Interviewer: The target is UPF0125 protein CFH44_00792, from Pseudomonadota bacterium.

Target sequence: MTNQDFYNVQVVYALKDTQTVIELQVKPGTTILKAIESSGIKSKHPEIDLENLSVGIFAKLKTPETELQDGDRVEIYRELLVTKKVTKTNSLKVEI

Starting minibinder: MKKKKEEDEDIEEILYLLETKSMSLEGMRKLYDLLTRKWRRLKKKGKKKYAEEVDLLLSIISQYIVQGYEEAEEDKEEIYSLIYKLIKKLFQ

Designer: All structures and binding outcomes here come from computation, and none is measured.

Interviewer: Up, down, or flat: predicted binding after S59->A in the binder?

Designer: Flat. S59, on binder helix 3, hydrogen bonds to target Q19 and R73. Alanine gives up those bonds and rests against target A14 and Q19. Small gains and losses elsewhere may even things out. The starting design remains the reference.

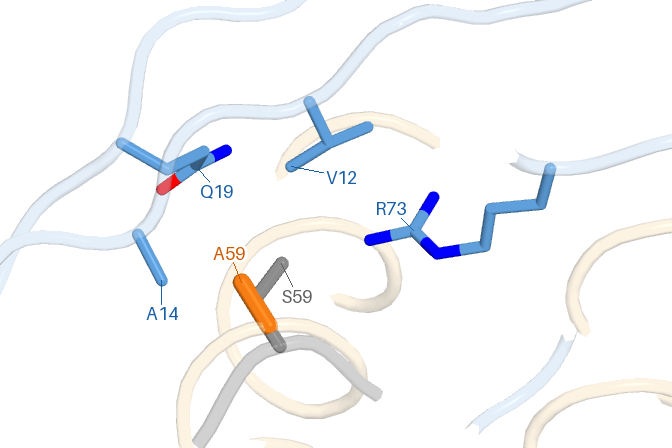
S59->A with target V12, A14, Q19 and R73; in close-ups the old side chain is gray, the new orange and the target blue. Only one of the repeated predictions is pictured each time, with dashes for its possible hydrogen bonds; the discussion ignores those that don't recur across predictions.

Interviewer: If the reference acquires L58->M and Q67->M, which way would predicted binding move?

Designer: Upward, most likely. Both sit on helix 3. Binder M58 keeps leucine's contact with target R73 and also reaches target F58. Binder M67 adds target S54 and Y77 to glutamine's contact with L80. Flexible, nonpolar methionine plausibly fits these surfaces better, though neither mutation can be credited alone. This candidate becomes the reference.

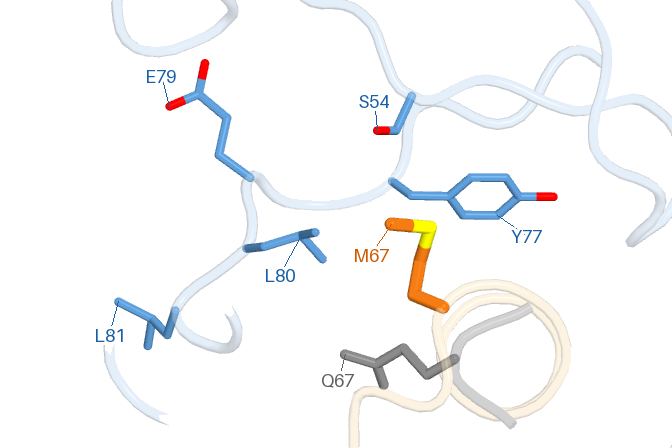
Q67->M with target S54, Y77, E79, L80 and L81.

Interviewer: Would R29->N with V66->S make the binder better?

Designer: Probably not; it is predicted to be worse. Binder R29, on helix 2, only grazes target A59, and asparagine makes no lasting contact. Binder V66 nestles against target A59, L61 and Y77, whereas serine keeps only Y77, and neighboring binder residues lose packing too. I suspect the small polar group covers this hydrophobic patch poorly, but the mutations aren't separated.

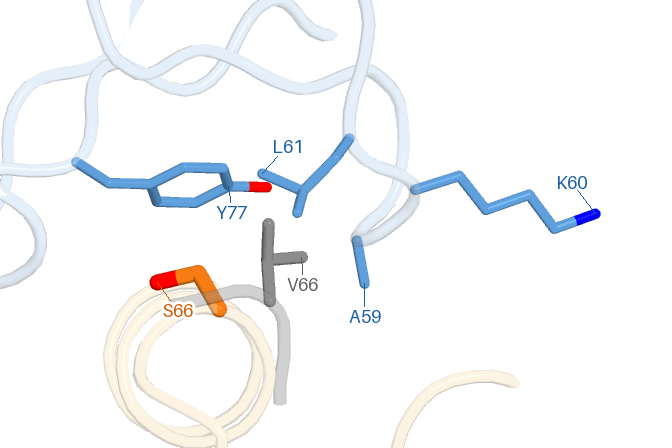
V66->S with target A59, K60, L61 and Y77.

Interviewer: Does D55->T with S59->M weaken predicted binding?

Designer: No, it looks unaffected. Binder D55, on helix 3, forms a salt bridge with target R73 and hydrogen bonds to Q10 and Q19. Threonine retains only hydrogen bonding to R73. Meanwhile, binder M59 swaps serine's hydrogen bonds for packing against target V12, A14, E75 and Y77. The packing may offset the polar losses. The reference stays.

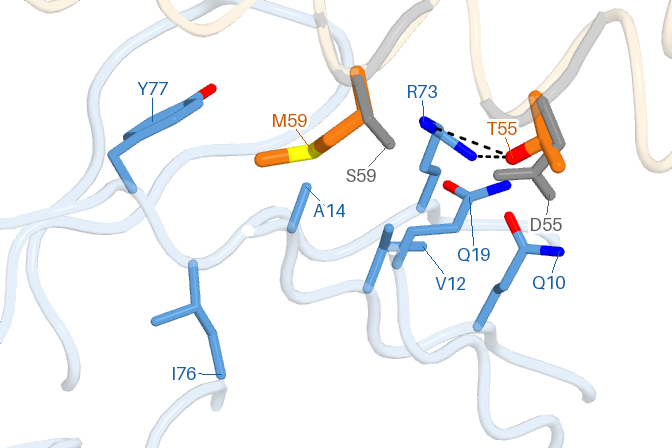
S59->M and D55->T with target Q10, V12, A14, Q19, R73, I76 and Y77.

Interviewer: Consider S59->T with Q63->D. Does that raise, lower, or preserve binding?

Designer: Lowers it, in the prediction. Threonine keeps serine's hydrogen bonds and adds contact with target A14. Binder Q63, further along helix 3, lies against target Y77 and R78 and hydrogen bonds to the R78 backbone. Aspartate trades all that for a salt bridge to R78. That may be a poor exchange, although threonine could share the blame.

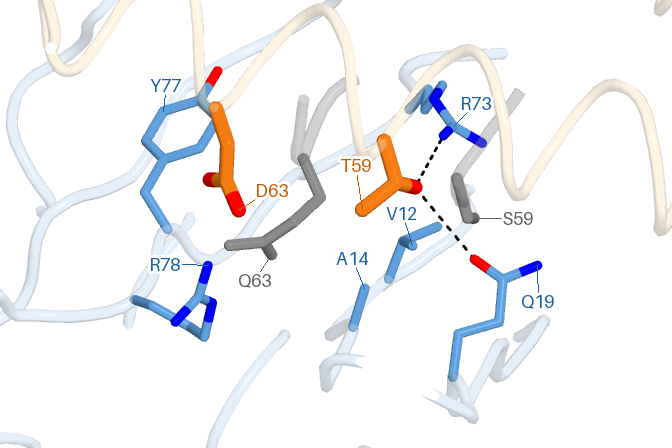
S59->T and Q63->D with target V12, A14, Q19, R73, Y77 and R78.

Interviewer: Does S59->L alone sacrifice predicted binding strength?

Designer: Yes, it does. Leucine loses the hydrogen bonds to target Q19 and R73 while touching V12, Y13, A14, Q19 and E75. Alanine lost those bonds without a penalty, so shape is the likelier problem. Branched leucine may fit awkwardly where the more flexible methionine could adapt.

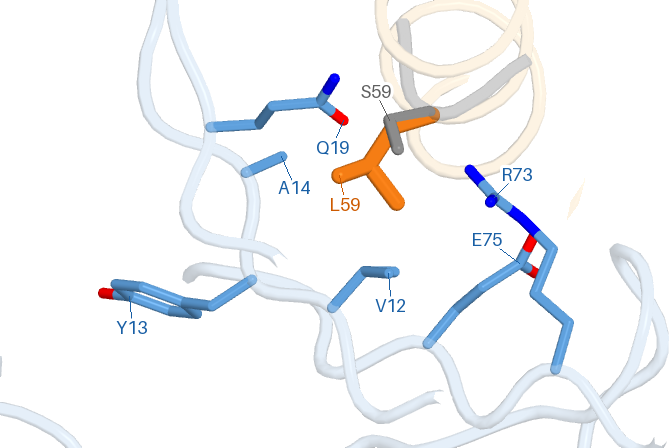
S59->L with target V12, Y13, A14, Q19, R73 and E75.

Interviewer: Up, down, or flat after T36->D?

Designer: Down, by prediction. Binder T36, on helix 2, sits against the ring of target F58. Aspartate hardly reaches it, and binder M58 loses its contact with that ring as well. The aromatic surface probably prefers threonine's methyl group to a charged carboxylate, which is costly to shield from water.

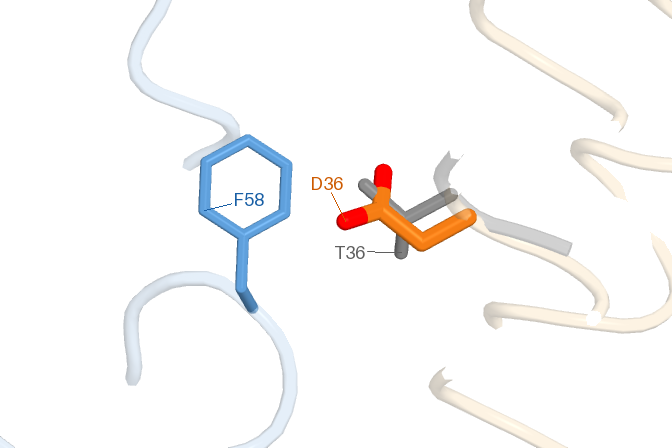
T36->D with target F58.

Interviewer: Suppose the reference acquires D55->M and M58->F. Where would binding go?

Designer: Sharply downward, most likely. Binder D55 bonds with target Q10, Q19 and R73, and binder M58 lies against target F58 and R73. With both replaced, the complex can't be modelled reliably, so there are no new contacts to interpret. Removing a polar partner while adding bulk beside R73 could be responsible, but that is conjecture.

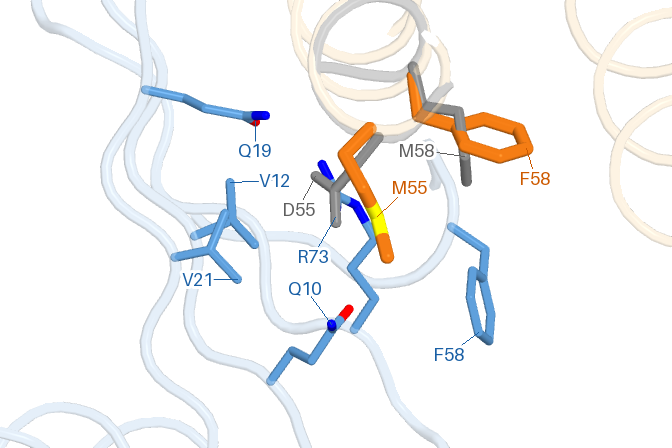
D55->M and M58->F with target Q10, V12, Q19, V21, F58 and R73.

Interviewer: Would L56->A with E74->P improve the binder?

Designer: Probably not; predicted binding looks unchanged. Binder L56, on helix 3, touches target T18 and Q19, while alanine just brushes Q19. Binder position 74, on helix 4, has no stable target contact either way. Leucine's packing may be worth little, or a new hydrogen bond from binder Y32 to target R73 may compensate. Neither mutation is kept.

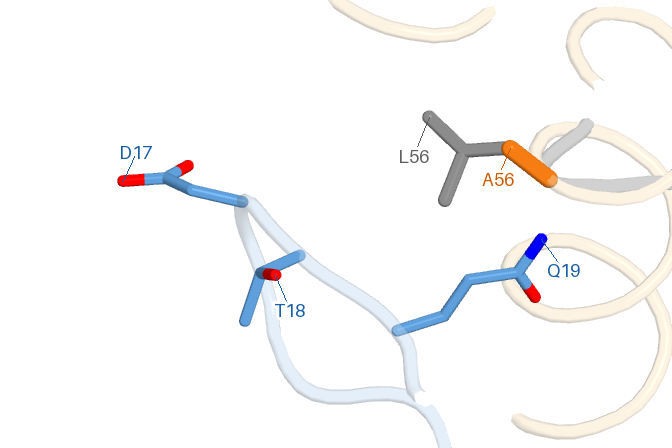
L56->A with target D17, T18 and Q19.

Interviewer: Does D55->V with E74->L weaken binding?

Designer: Yes, it is predicted to. Binder V55 keeps the backbone hydrogen bond to target R73, but its side chain can't replace aspartate's bonds to Q10, Q19 and R73. Binder L56 also slips off target T18. Position 74 again stays clear of the target, so lost polarity at 55 is the likelier cause, though it isn't isolated.

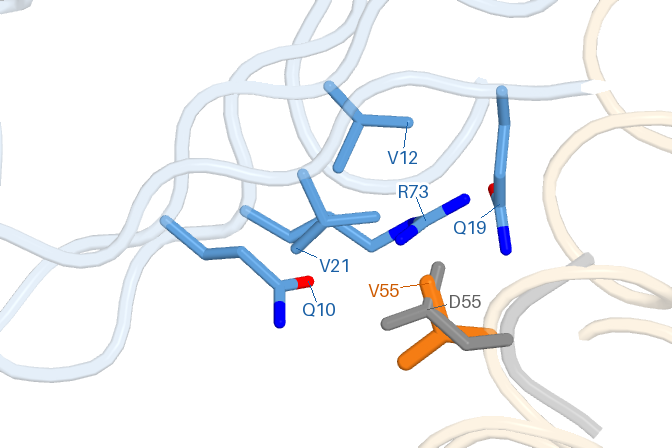
D55->V with target Q10, V12, Q19, V21 and R73.

Interviewer: Consider L56->F. Is binding raised, lowered, or preserved?

Designer: Raised, according to the prediction. Phenylalanine keeps leucine's contacts with target T18 and Q19 and extends to D17. Its broad ring probably covers more of the loop leading into that strand. Binder Y32 also bonds to target R73, but that appeared in candidates that didn't improve. This becomes the reference.

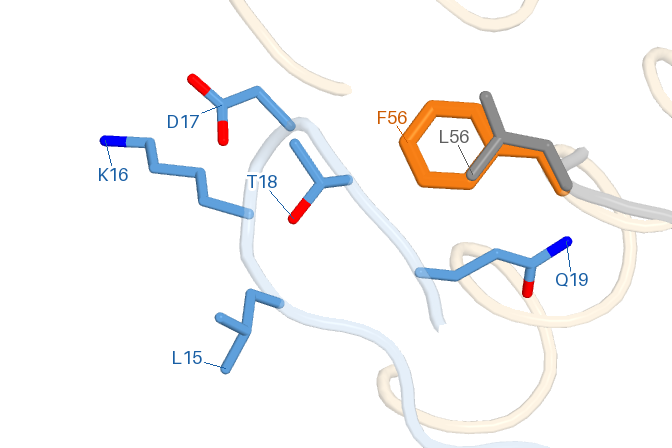
L56->F with target L15, K16, D17, T18 and Q19.

Interviewer: Does M58->K with E71->I sacrifice binding strength?

Designer: Yes, a great deal of predicted strength. Like methionine, binder K58 lies against target R73, but it brings a positive charge next to arginine's. Binder D55 loses its bond to target Q10, and binder M67 leaves target L80. I71, in a binder loop, makes just a glancing contact with target V82, where glutamate made none. Repulsion is the natural suspect, though both mutations could contribute.

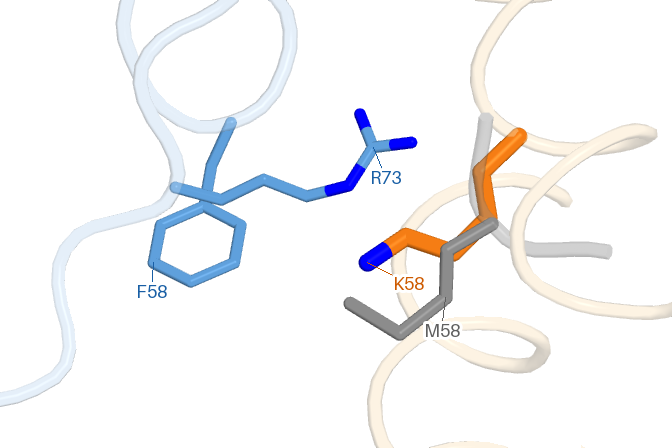
M58->K with target F58 and R73.

Interviewer: Up, down, or flat after K43->A with F56->H?

Designer: The prediction is down. Alanine removes the salt bridge between K43, on binder helix 2, and target E23. Histidine, smaller and more polar than phenylalanine, keeps target Q19 but lets go of D17 and T18. Binder D55 and M67 lose contacts too. Either mutation could account for the drop.

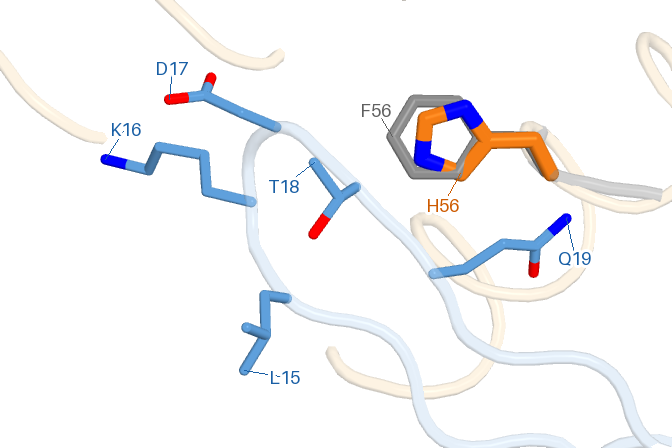
F56->H with target L15, K16, D17, T18 and Q19.

Interviewer: If the reference acquires V66->I, which direction would binding move?

Designer: Probably nowhere; the prediction stays flat. Isoleucine preserves valine's packing on target A59, L61 and Y77 and adds K60. Valine seems to cover the useful hydrophobic surface already, so the reference keeps it.

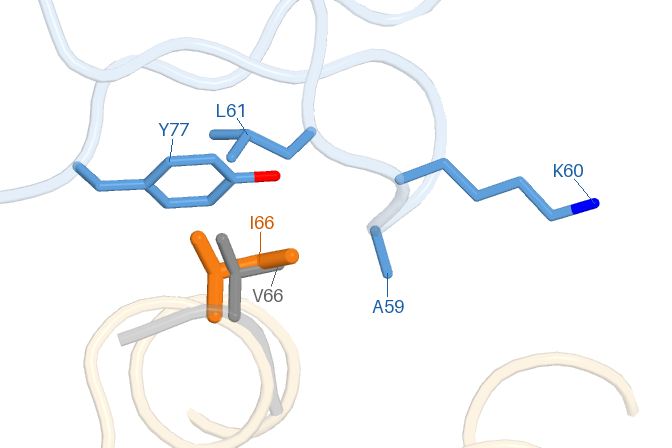
V66->I with target A59, K60, L61 and Y77.

Interviewer: Would D55->S with L86->M make the binder better?

Designer: Probably, yes; predicted binding improves. Serine gives up the salt bridge and the bond to target Q10, but hydrogen bonds to Q19 and R73 and keeps the backbone bond. Binder position 86, on helix 4, makes no steady target contact before or after. A small neutral hydroxyl may be easier to bury than aspartate, but the contacts don't explain the gain, and M86 could act indirectly. Both enter the reference.

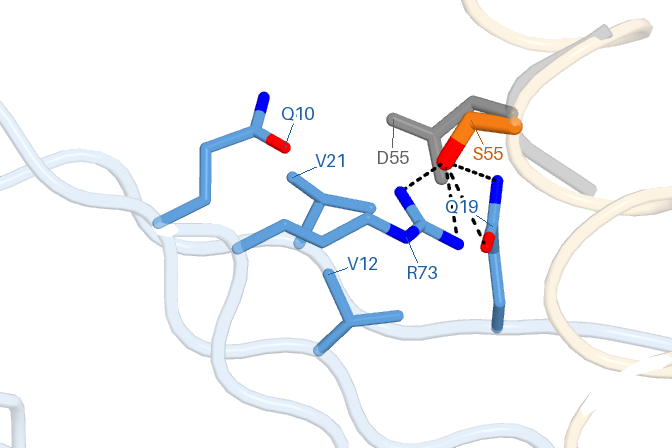
D55->S with target Q10, V12, Q19, V21 and R73.

Interviewer: On this reference, does S59->A weaken binding?

Designer: No, predicted binding looks unaffected. The hydrogen bonds to target Q19 and R73 disappear, and alanine only skims V12, A14 and R73. Those bonds again seem dispensable, perhaps because they merely replace bonds to water. Serine stays.

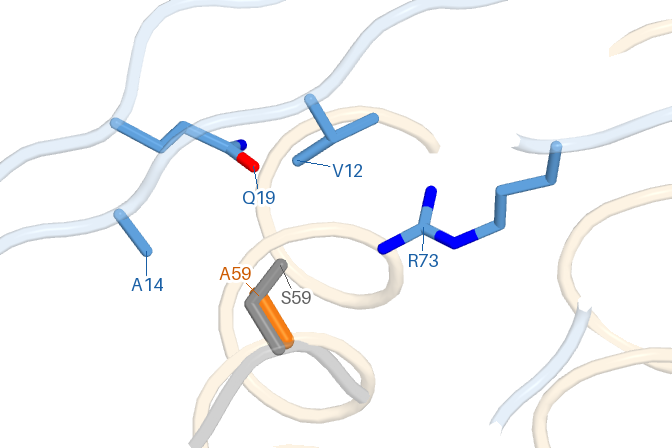
S59->A with target V12, A14, Q19 and R73.

Interviewer: Consider Q63->N with V66->I. Does that raise, lower, or preserve binding?

Designer: Preserves it, as modelled. Asparagine retains glutamine's packing on target Y77 and R78 and its bond to the R78 backbone. Isoleucine holds target L61 and Y77 while exchanging A59 for K60. Asparagine has an amide to donate that bond, which the earlier aspartate lacked. The reference is unchanged.

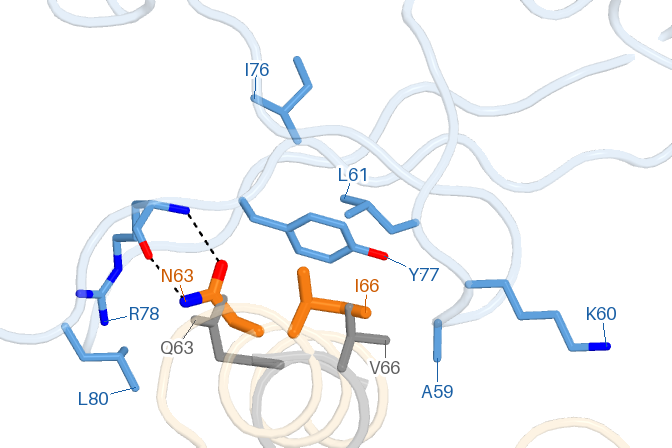
V66->I and Q63->N with target A59, K60, L61, I76, Y77, R78 and L80.

Interviewer: Which design comes out best overall?

Designer: The one carrying D55->S, L56->F, L58->M, Q67->M and L86->M. It is predicted to bind far better than the start, with a confidently modelled interface.

Final sequence: MKKKKEEDEDIEEILYLLETKSMSLEGMRKLYDLLTRKWRRLKKKGKKKYAEEVSFLMSIISQYIVMGYEEAEEDKEEIYSLIYKMIKKLFQ

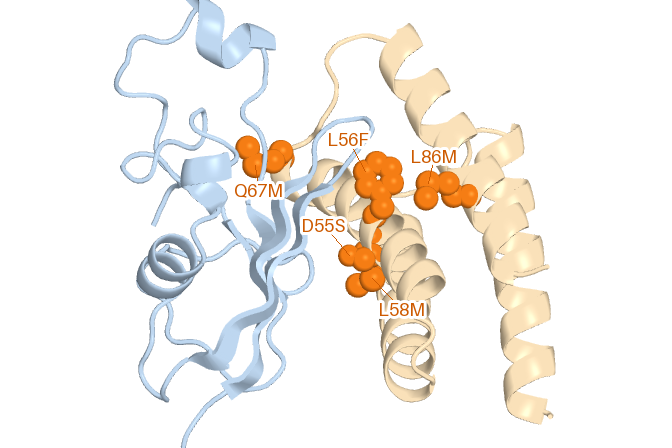
The whole final complex, with the target pale blue, the binder pale orange and side chains that differ from the start as orange spheres.

Interviewer: What does this target want from a binder?

Designer: The predictions favor an interface carried by binder helix 3, supported by Y32, T36 and W39 of helix 2 around target F58.

Near target Q19 and R73, they favor a small hydrogen-bonding side chain at binder 55 and serine or alanine at 59. Binder 56 does best with phenylalanine over target D17 through Q19, and 58 with uncharged, flexible methionine beside target R73. Around target Y77, they favor an amide at binder 63, valine or isoleucine at 66, and methionine at 67.

They disfavor aspartate at binder 36 and leucine at 59. With less certainty, since these came in pairs, avoid nonpolar residues at 55, histidine at 56, lysine or phenylalanine at 58, aspartate at 63 and serine at 66.